Side-chain swaps in a minibinder against a Streptomyces DUF4326 protein

The starting design was a 71-residue helical minibinder that lay with its third and fourth helices against a DUF4326 domain-containing protein from Streptomyces. All structures and binding effects described here were computed, not measured.

Target sequence: MPTRTQRRRTAGWRAPDNTKYVGRGTRYGNPYMVVRTTDGSYAIPAAEQNGKWPTFDYENDARQEAVRLYRQHLADNLDLVGRARRELAGHNLMCWCPEDSPCHADVLLRVAAIPDGAGVCSHCWHWEGNPNVYRACPDCGRPWDHVLPQAAP

Starting binder: NMIEELIELAEKYDPESVETIKKYYKTHEKIVKILYDQFIDAIKQEDPEIKKNVLKIFVKELKLYVKYENQ

Computed backbone of the complex, before any changes:
Amino acid sequence: MPTRTQRRRTAGWRAPDNTKYVGRGTRYGNPYMVVRTTDGSYAIPAAEQNGKWPTFDYENDARQEAVRLYRQHLADNLDLVGRARRELAGHNLMCWCPEDSPCHADVLLRVAAIPDGAGVCSHCWHWEGNPNVYRACPDCGRPWDHVLPQAAP
Amino acid sequence: NMIEELIELAEKYDPESVETIKKYYKTHEKIVKILYDQFIDAIKQEDPEIKKNVLKIFVKELKLYVKYENQ
Repeated sequence: MPTRTQRRRTAGWRAPDNTKYVGRGTRYGNPYMVVRTTDGSYAIPAAEQNGKWPTFDYENDARQEAVRLYRQHLADNLDLVGRARRELAGHNLMCWCPEDSPCHADVLLRVAAIPDGAGVCSHCWHWEGNPNVYRACPDCGRPWDHVLPQAAP
Repeated sequence: NMIEELIELAEKYDPESVETIKKYYKTHEKIVKILYDQFIDAIKQEDPEIKKNVLKIFVKELKLYVKYENQ
């Protein structure tokens, strides 16, 4: 099963075989970057509302929100979802995020694995292979809300 | 040092970013340092197209951060 790997800068480190980088600088990068503020908090500048950044005392809370926003970003950009299913399926995914921290690559692993004809929840990006039997997302309770294009061969 | 390395990378991979980085280093050095620490690993990746794209993102985030600090 494809997994997420943290890219390292240490000498001699090499990515595992069959691994694709999905971090900043690629089309798959999360546009909702977490930044450290000057007062030691964490914020997401791209998610600014009413002149204020979403701001958090703890980095992983900010990372969770950044991943939630990434799920929304994919819902707003279905061609990116289609591309992920074509290009990333069957590959391990790599970014700079710590392996135990929330990361957009976890969403991409799930999205890349969506089979043709699956029920898909664009809120959590979980999917169900038998949507006529299981008619709602088992994790969030939402009915399936998108019909994705079939992955190219 | 940090700024010399950053300017050298920008000169080589995204020259359009150089003026903005120099400007904000003079006026908002602390913000440039905070963002540098978070971007340097991605900027140092070997793929030149990724380096270029990351530098463009760096400048975008720097402008957003400076705008917020001026409020």

On binder helix 3, Q38 hydrogen-bonded to the backbone of a target strand at V34 and R36, D41 formed a salt bridge with target R9, and Q45 reached target R7, Y21 and W96. Helix 4 ran from I50, against target Y21, past E61, against target M33, to Y65 and Y68, both against target W53. Below, residues belong to the binder unless marked as the target's, and the parent sequence means the best design up to that point.

With I50V/L64I/Y68N in place, the binder was predicted to fall far short of the starting design. I50 had rested on target Y21, L64 on target P45, and Y68 on target K52 and W53. The variant could not be placed reliably, so its contacts were unknown. Shrinking two side chains and reshaping another may have cost helix 4 too much packing, though no one swap could be blamed.

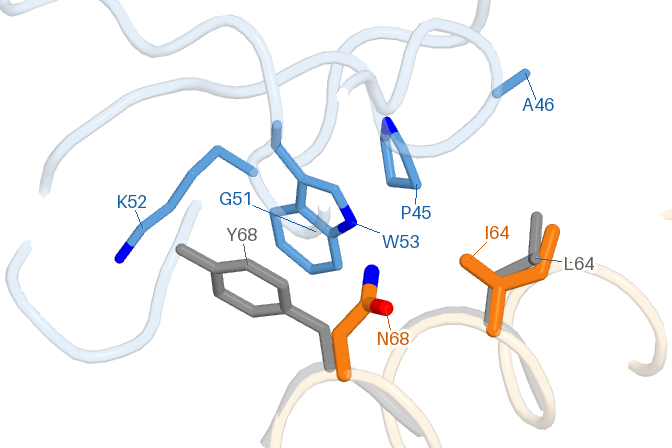
Y68N and L64I laid onto the parent's pose near target P45, K52 and W53, with old side chains gray, new ones orange and target residues blue. Here and below, any dashes link polar atoms that lie close in one sampled model; the text counts only contacts that most of the models share.

With A42P, the modelled association with the target seemed to deteriorate sharply. A42, in helix 3, had only grazed target Y21 and W96, and the proline variant had no dependable binding position. Proline lacks the amide hydrogen used in helical hydrogen bonds, so in this sequence it may have disturbed the neighbouring interface residues.

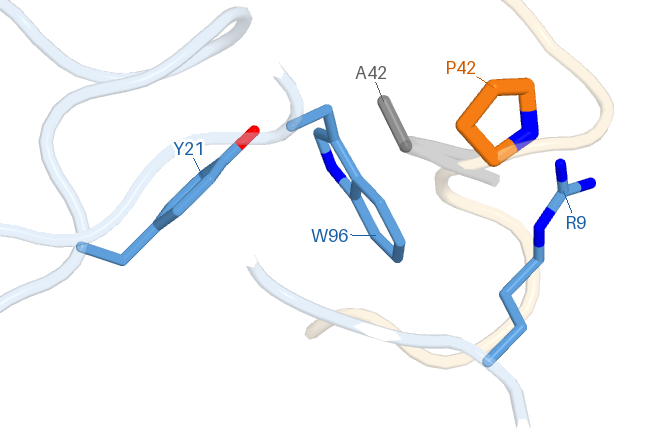
A42P with target R9, Y21 and W96.

Y65K was evaluated next, and this binder was predicted to bind far more weakly than the parent sequence. The tyrosine had lain against target V35 and W53 while hydrogen-bonding to the backbone of target R36 and T38. No trustworthy complex emerged with lysine, which suggested that this sequence relied on the ring to seat helix 4.

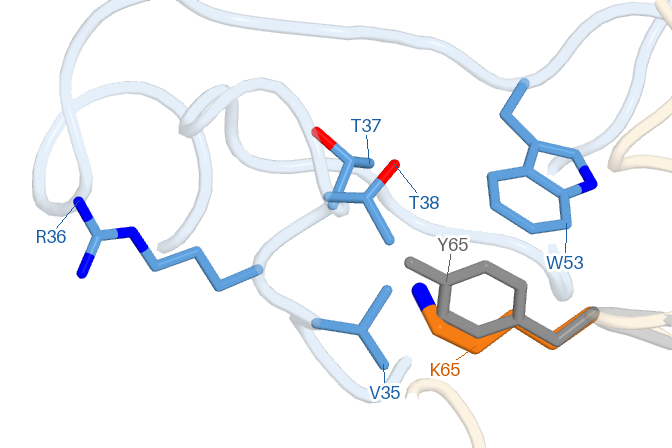
Y65K with target V35, R36, T38 and W53.

Predicted binding after I57P deteriorated severely. I57 had made only glancing contact with target G25, and the variant's placement was uncertain. So small a contact hardly explained the loss. More likely, a proline in the middle of helix 4 distorted a helix that carried much of the interface.

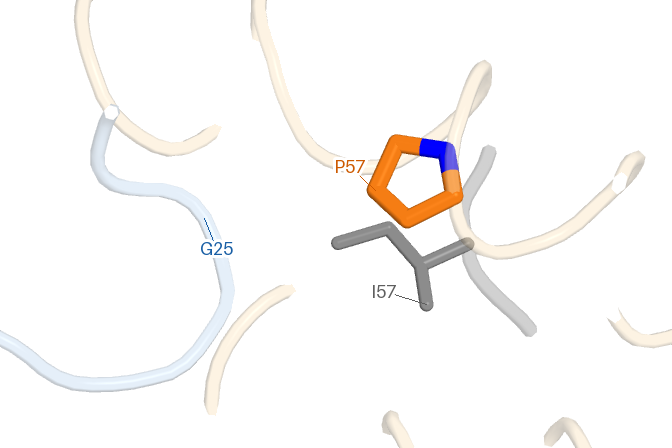
I57P beside target G25.

With Q45A in place, the binder outperformed the parent sequence in the predictions. Glutamine had hydrogen-bonded to target R7 and Y21, whereas alanine gave up those bonds and sat against target R9 and W96. Elsewhere, K44 now met target R9, I57 met target R24, and Q71 met target G51. A small, helix-friendly residue may have let the binder settle more favorably, outweighing the lost hydrogen bonds. Q45A was carried forward.

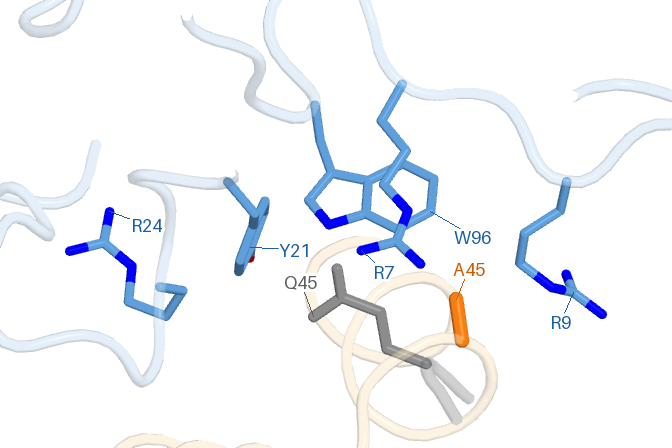
Q45A among target R7, R9, Y21 and W96.

With Y65K on this new parent sequence, the computed association again seemed to deteriorate greatly. Lysine still touched target W53 and bonded to the backbone of target R36, but it lacked the tyrosine's packing against target V35 and its bond to the backbone of target T38. Q71 also left target G51. A flexible chain apparently could not cover this patch unaided.

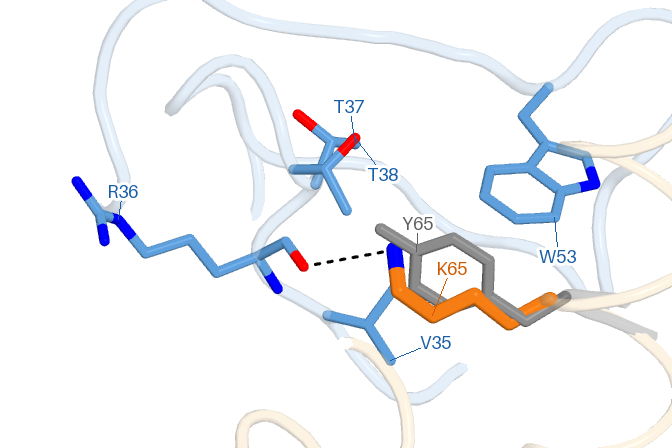
Y65K beside target V35, R36, T37, T38 and W53.

The next design carried A42E and was expected to bind about as strongly as the parent sequence. Glutamate kept alanine's contact with target W96 and added a salt bridge to target R24, while K44 lost its packing against target R9. Exposed salt bridges often yield little once the charges have shed water, which may explain the draw. The swap was not kept.

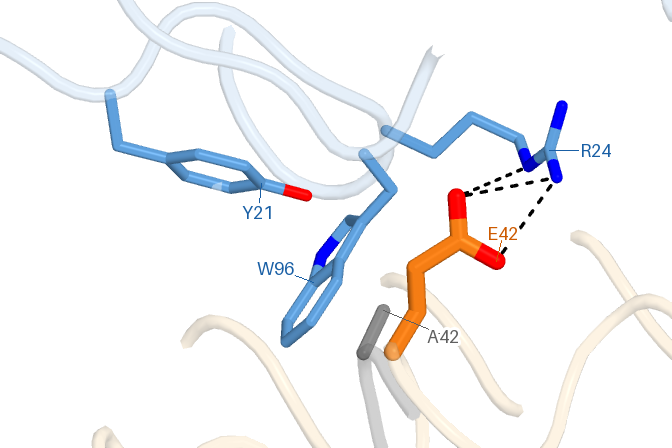
A42E with target Y21, R24 and W96.

Modelled binding after I57K/E61L/Y65R fell steeply. The original residues had touched target R24, M33 and the V35/W53 pair, respectively, and the variant found no convincing position. A positive charge near target R24 and the loss of the ring at 65 were both plausible causes, but their effects could not be separated.

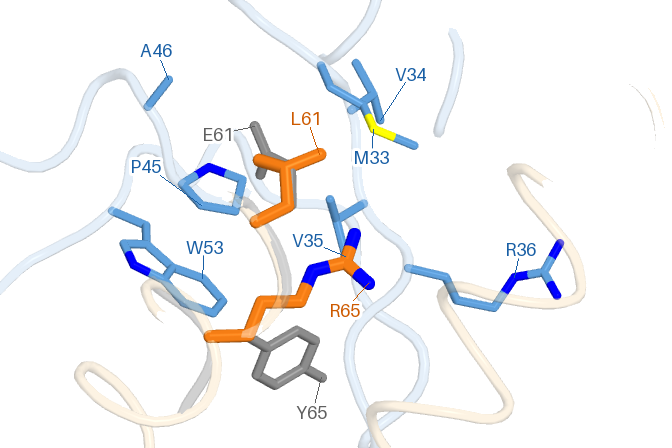
Y65R and E61L laid onto the parent's pose near target M33, V35, R36 and W53.

With E11K/E61Y/Y65K in place, the binder was predicted to outperform the parent sequence. Position 11, on helix 1, made no lasting target contact before or after. Where E61 had simply leaned on target M33, Y61 covered target M33, V35 and P45 and hydrogen-bonded to the backbone of target P31 and M33. K65 again touched target W53 and bonded to the backbone of target R36, while L35 and Q71 lost contacts.

Since Y65K alone had been very costly, a reasonable inference was that the new ring at 61 compensated, taking over the hydrophobic surface around target V35. E61Y was not tested alone, however. All three swaps were carried forward.

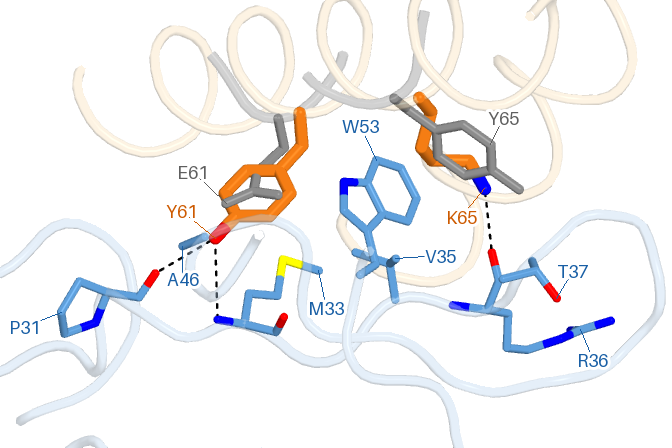
E61Y and Y65K with target P31, M33, V35, R36 and W53.

With I50N/Y61L/Y68I, the predicted association seemed to deteriorate badly. The swaps removed a hydrophobic partner for target Y21, the ring and hydroxyl beside target P31 and M33, and the ring against target K52 and W53. The new contacts could not be established, but weakening three points along helix 4 together was probably too much.

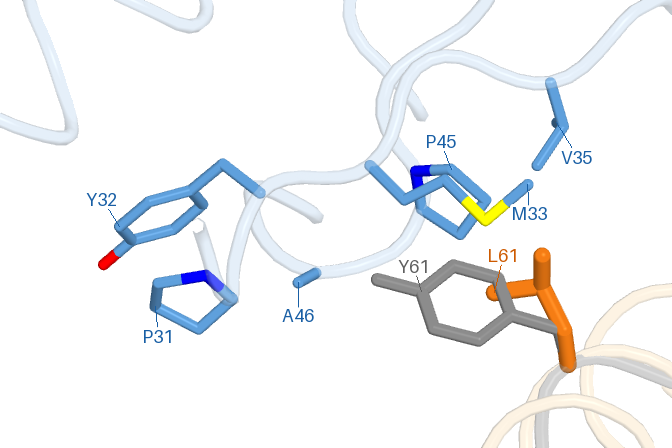
Y61L laid onto the parent's pose near target P31, M33, V35 and P45.

H28N/A42P/V54L was evaluated, and this binder was computed to bind more strongly than the parent sequence. Loop position 28 had no consistent target contact in either form. P42 touched target W96 as alanine had, and the longer L54 reached target G25 as well as R24. K30 gained contact with target T38, and target R7 gained both a backbone hydrogen bond with A45 and packing from E46.

A42P alone had been very damaging in the starting design, so its effect evidently depended on context, perhaps on the smaller residue now at 45 or the added bulk at 54. No single swap could be credited, and all three joined the parent sequence.

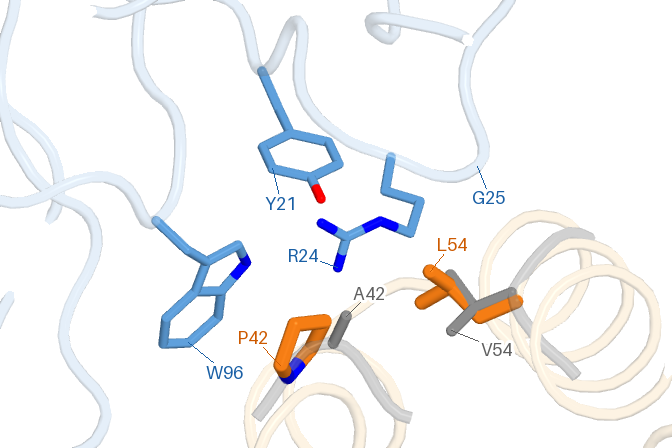
V54L and A42P with target Y21, R24, G25 and W96.

Computed binding after N1D/K30E/K65A deteriorated. Position 1 had no regular partner either way, and E30 touched target T38 as lysine had. A65, however, lost both the bond to the backbone of target R36 and the contact with target W53, and Q38 and Y68 lost some of their contacts too. That pointed to the shortening at 65, although the added negative charge may also have mattered.

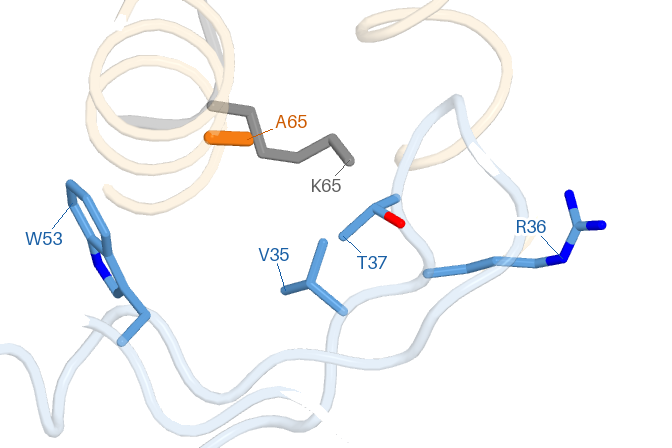
K65A with target V35, R36, T37 and W53.

With L35R/P42A/E46Q in place, the binder was predicted to underperform the parent sequence by a wide margin. E46, in the loop after helix 3, had formed a salt bridge with target R7 and a hydrogen bond with target W96. P42 had also touched that tryptophan, and L35 had brushed target M33 and V35. With no reliable complex to inspect, the lost charge at 46 and an arginine beside hydrophobic residues were only suspects.

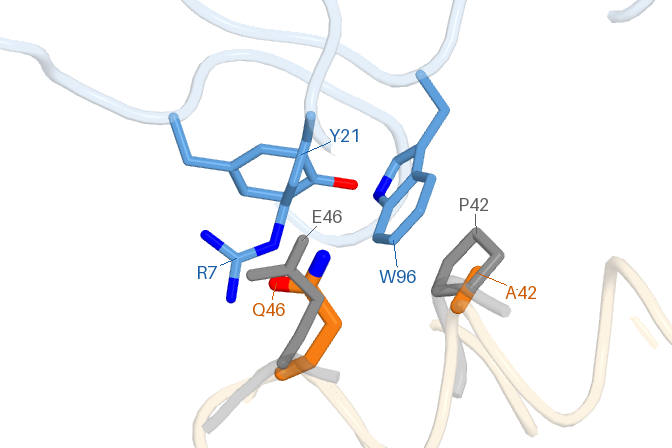
E46Q and P42A laid onto the parent's pose near target R7, Y21 and W96.

With L35R/E46N/E69K, the modelled association seemed to weaken drastically. N46 hydrogen-bonded to target R7 but lacked the salt bridge and the bond to target W96. K69 traded glutamate's hydrogen bonds with target T38 for a salt bridge with target D39. R35 lay against target V35 and bonded to the backbone of target R36, while Q38 and K65 lost their bonds there, as though displaced. These new contacts, and others from L64 and V66 to target W53, apparently did not repay the losses.

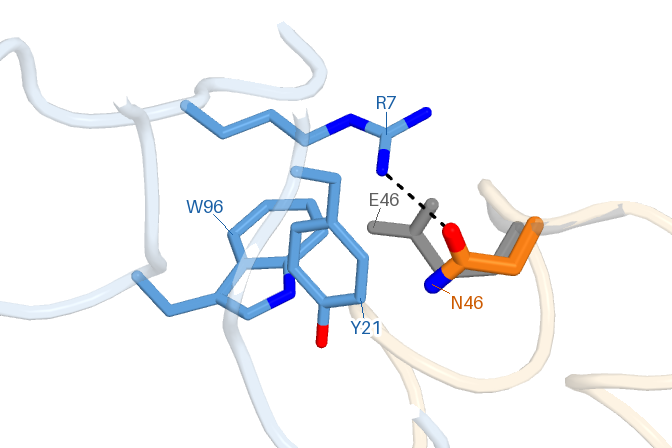
E46N with target R7, Y21 and W96.

Y61W was evaluated alone, and the binder was expected to bind much more weakly than the parent sequence. Tryptophan still covered target M33 and P45 and reached target A46, but it lost target V35 and the hydrogen bond to the backbone of target P31. K30 and E69 also lost interactions with target T38. The site seemed to suit tyrosine's shape and hydroxyl better than a larger ring.

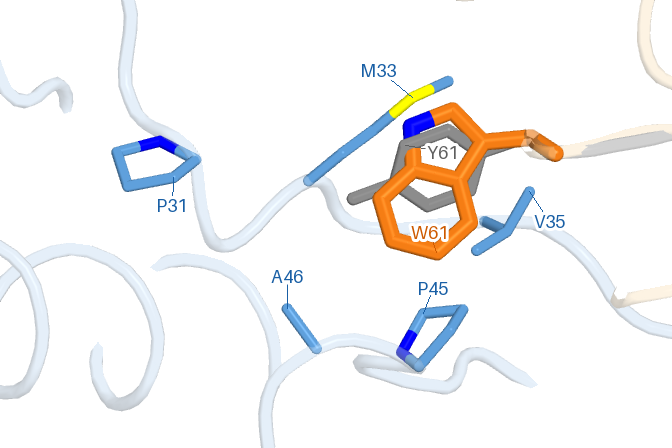
Y61W with target P31, M33, V35, P45 and A46.

Predicted binding after D41L/K44R/E69Y declined. L41 stayed against target R9 and W96 but could not form aspartate's salt bridge. R44 remained near target R9 without packing against it, and A45 lost that contact too. Y69 touched target T38 and W53 but made none of glutamate's hydrogen bonds. Exchanging polar pairings for bulk at 41 and 69 was a likely cost.

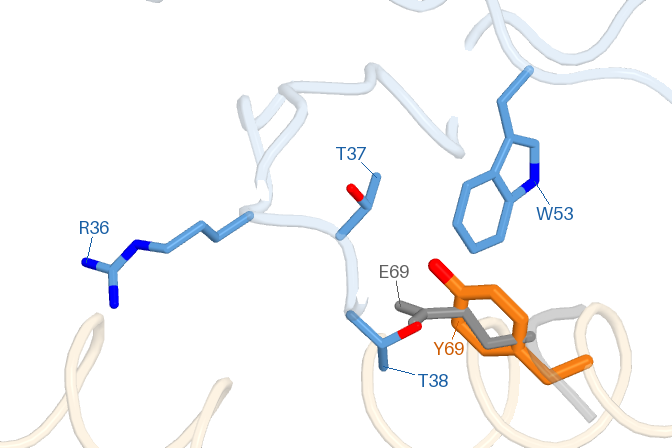
E69Y with target R36, T37, T38 and W53.

With K30L/E46R/L64Y in place, the binder fell far behind the parent sequence in the predictions. K30 had touched target T38, L64 had skimmed target P45 and W53, and E46 had paired with target R7. The variant's position was unresolved. Repulsion between R46 and target R7 was the most obvious explanation, though the other swaps could have contributed.

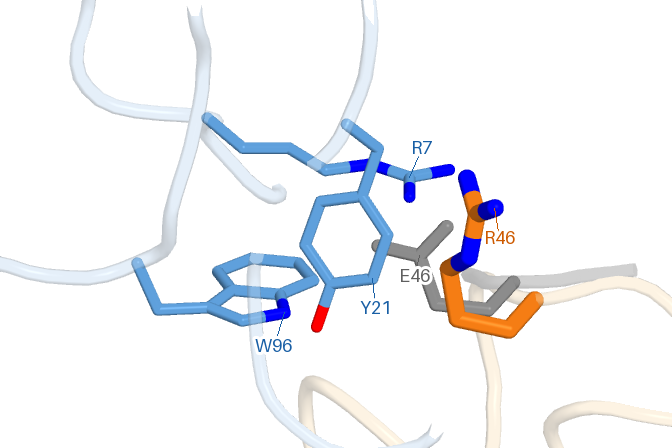
E46R with target R7, Y21 and W96.

With K44R, the computed association seemed to hold. Arginine, like lysine, lay against target R9 despite their shared positive charge, and K30 lost its contact with target T38 at no evident cost. This suggested that the earlier decline with D41L/K44R/E69Y owed more to the other two swaps. The parent sequence kept K44.

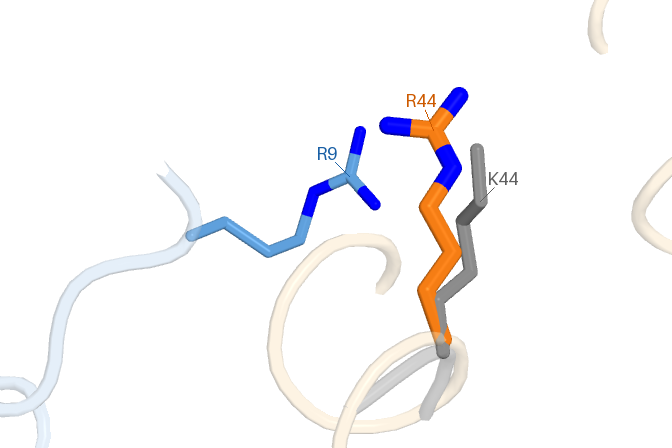
K44R beside target R9.

The best design overall carried E11K/H28N/A42P/Q45A/V54L/E61Y/Y65K. It was predicted to bind far better than the starting design, and its interface was modelled with confidence.

Final binder: NMIEELIELAKKYDPESVETIKKYYKTNEKIVKILYDQFIDPIKAEDPEIKKNLLKIFVKYLKLKVKYENQ

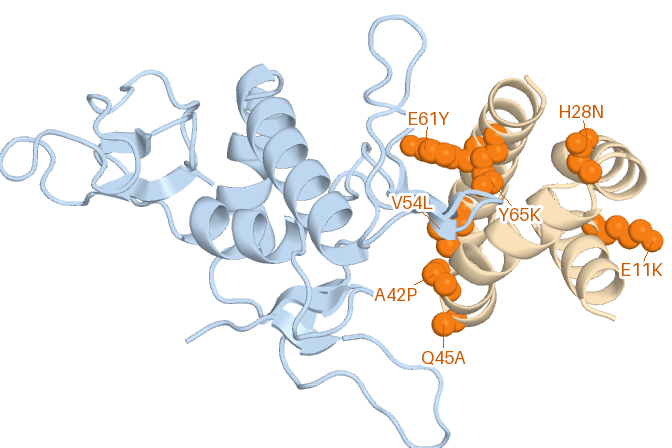
The whole final complex, with the target pale blue, the binder pale orange and side chains that differ from the start as orange spheres.

Around target R7, R9 and W96, the predictions favored a small alanine at binder position 45, with acidic residues at 41 and 46 to pair with the arginines. Every design that removed either acid fared worse, although each had other swaps too. P42 was accepted only in a later background, and 44 took lysine or arginine. Nearby, the best design set hydrophobic F39, I50, L54 and I57 against the surface around target Y21, R24 and G25.

Along the target stretch from P31 to T38, the predictions favored side chains that both packed and hydrogen-bonded to the backbone: Q38, which was never varied, together with Y61, K65 and E69. Y68 added a ring against target K52 and W53. Lysine at 65 was favored only in designs that also had tyrosine at 61, so keeping a tyrosine against target V35 appeared important. The predictions argued against proline at 57 and tryptophan at 61 and, less directly because the swaps came in groups, against arginine at 35, alanine at 65, and giving up I50, Y68 or E69.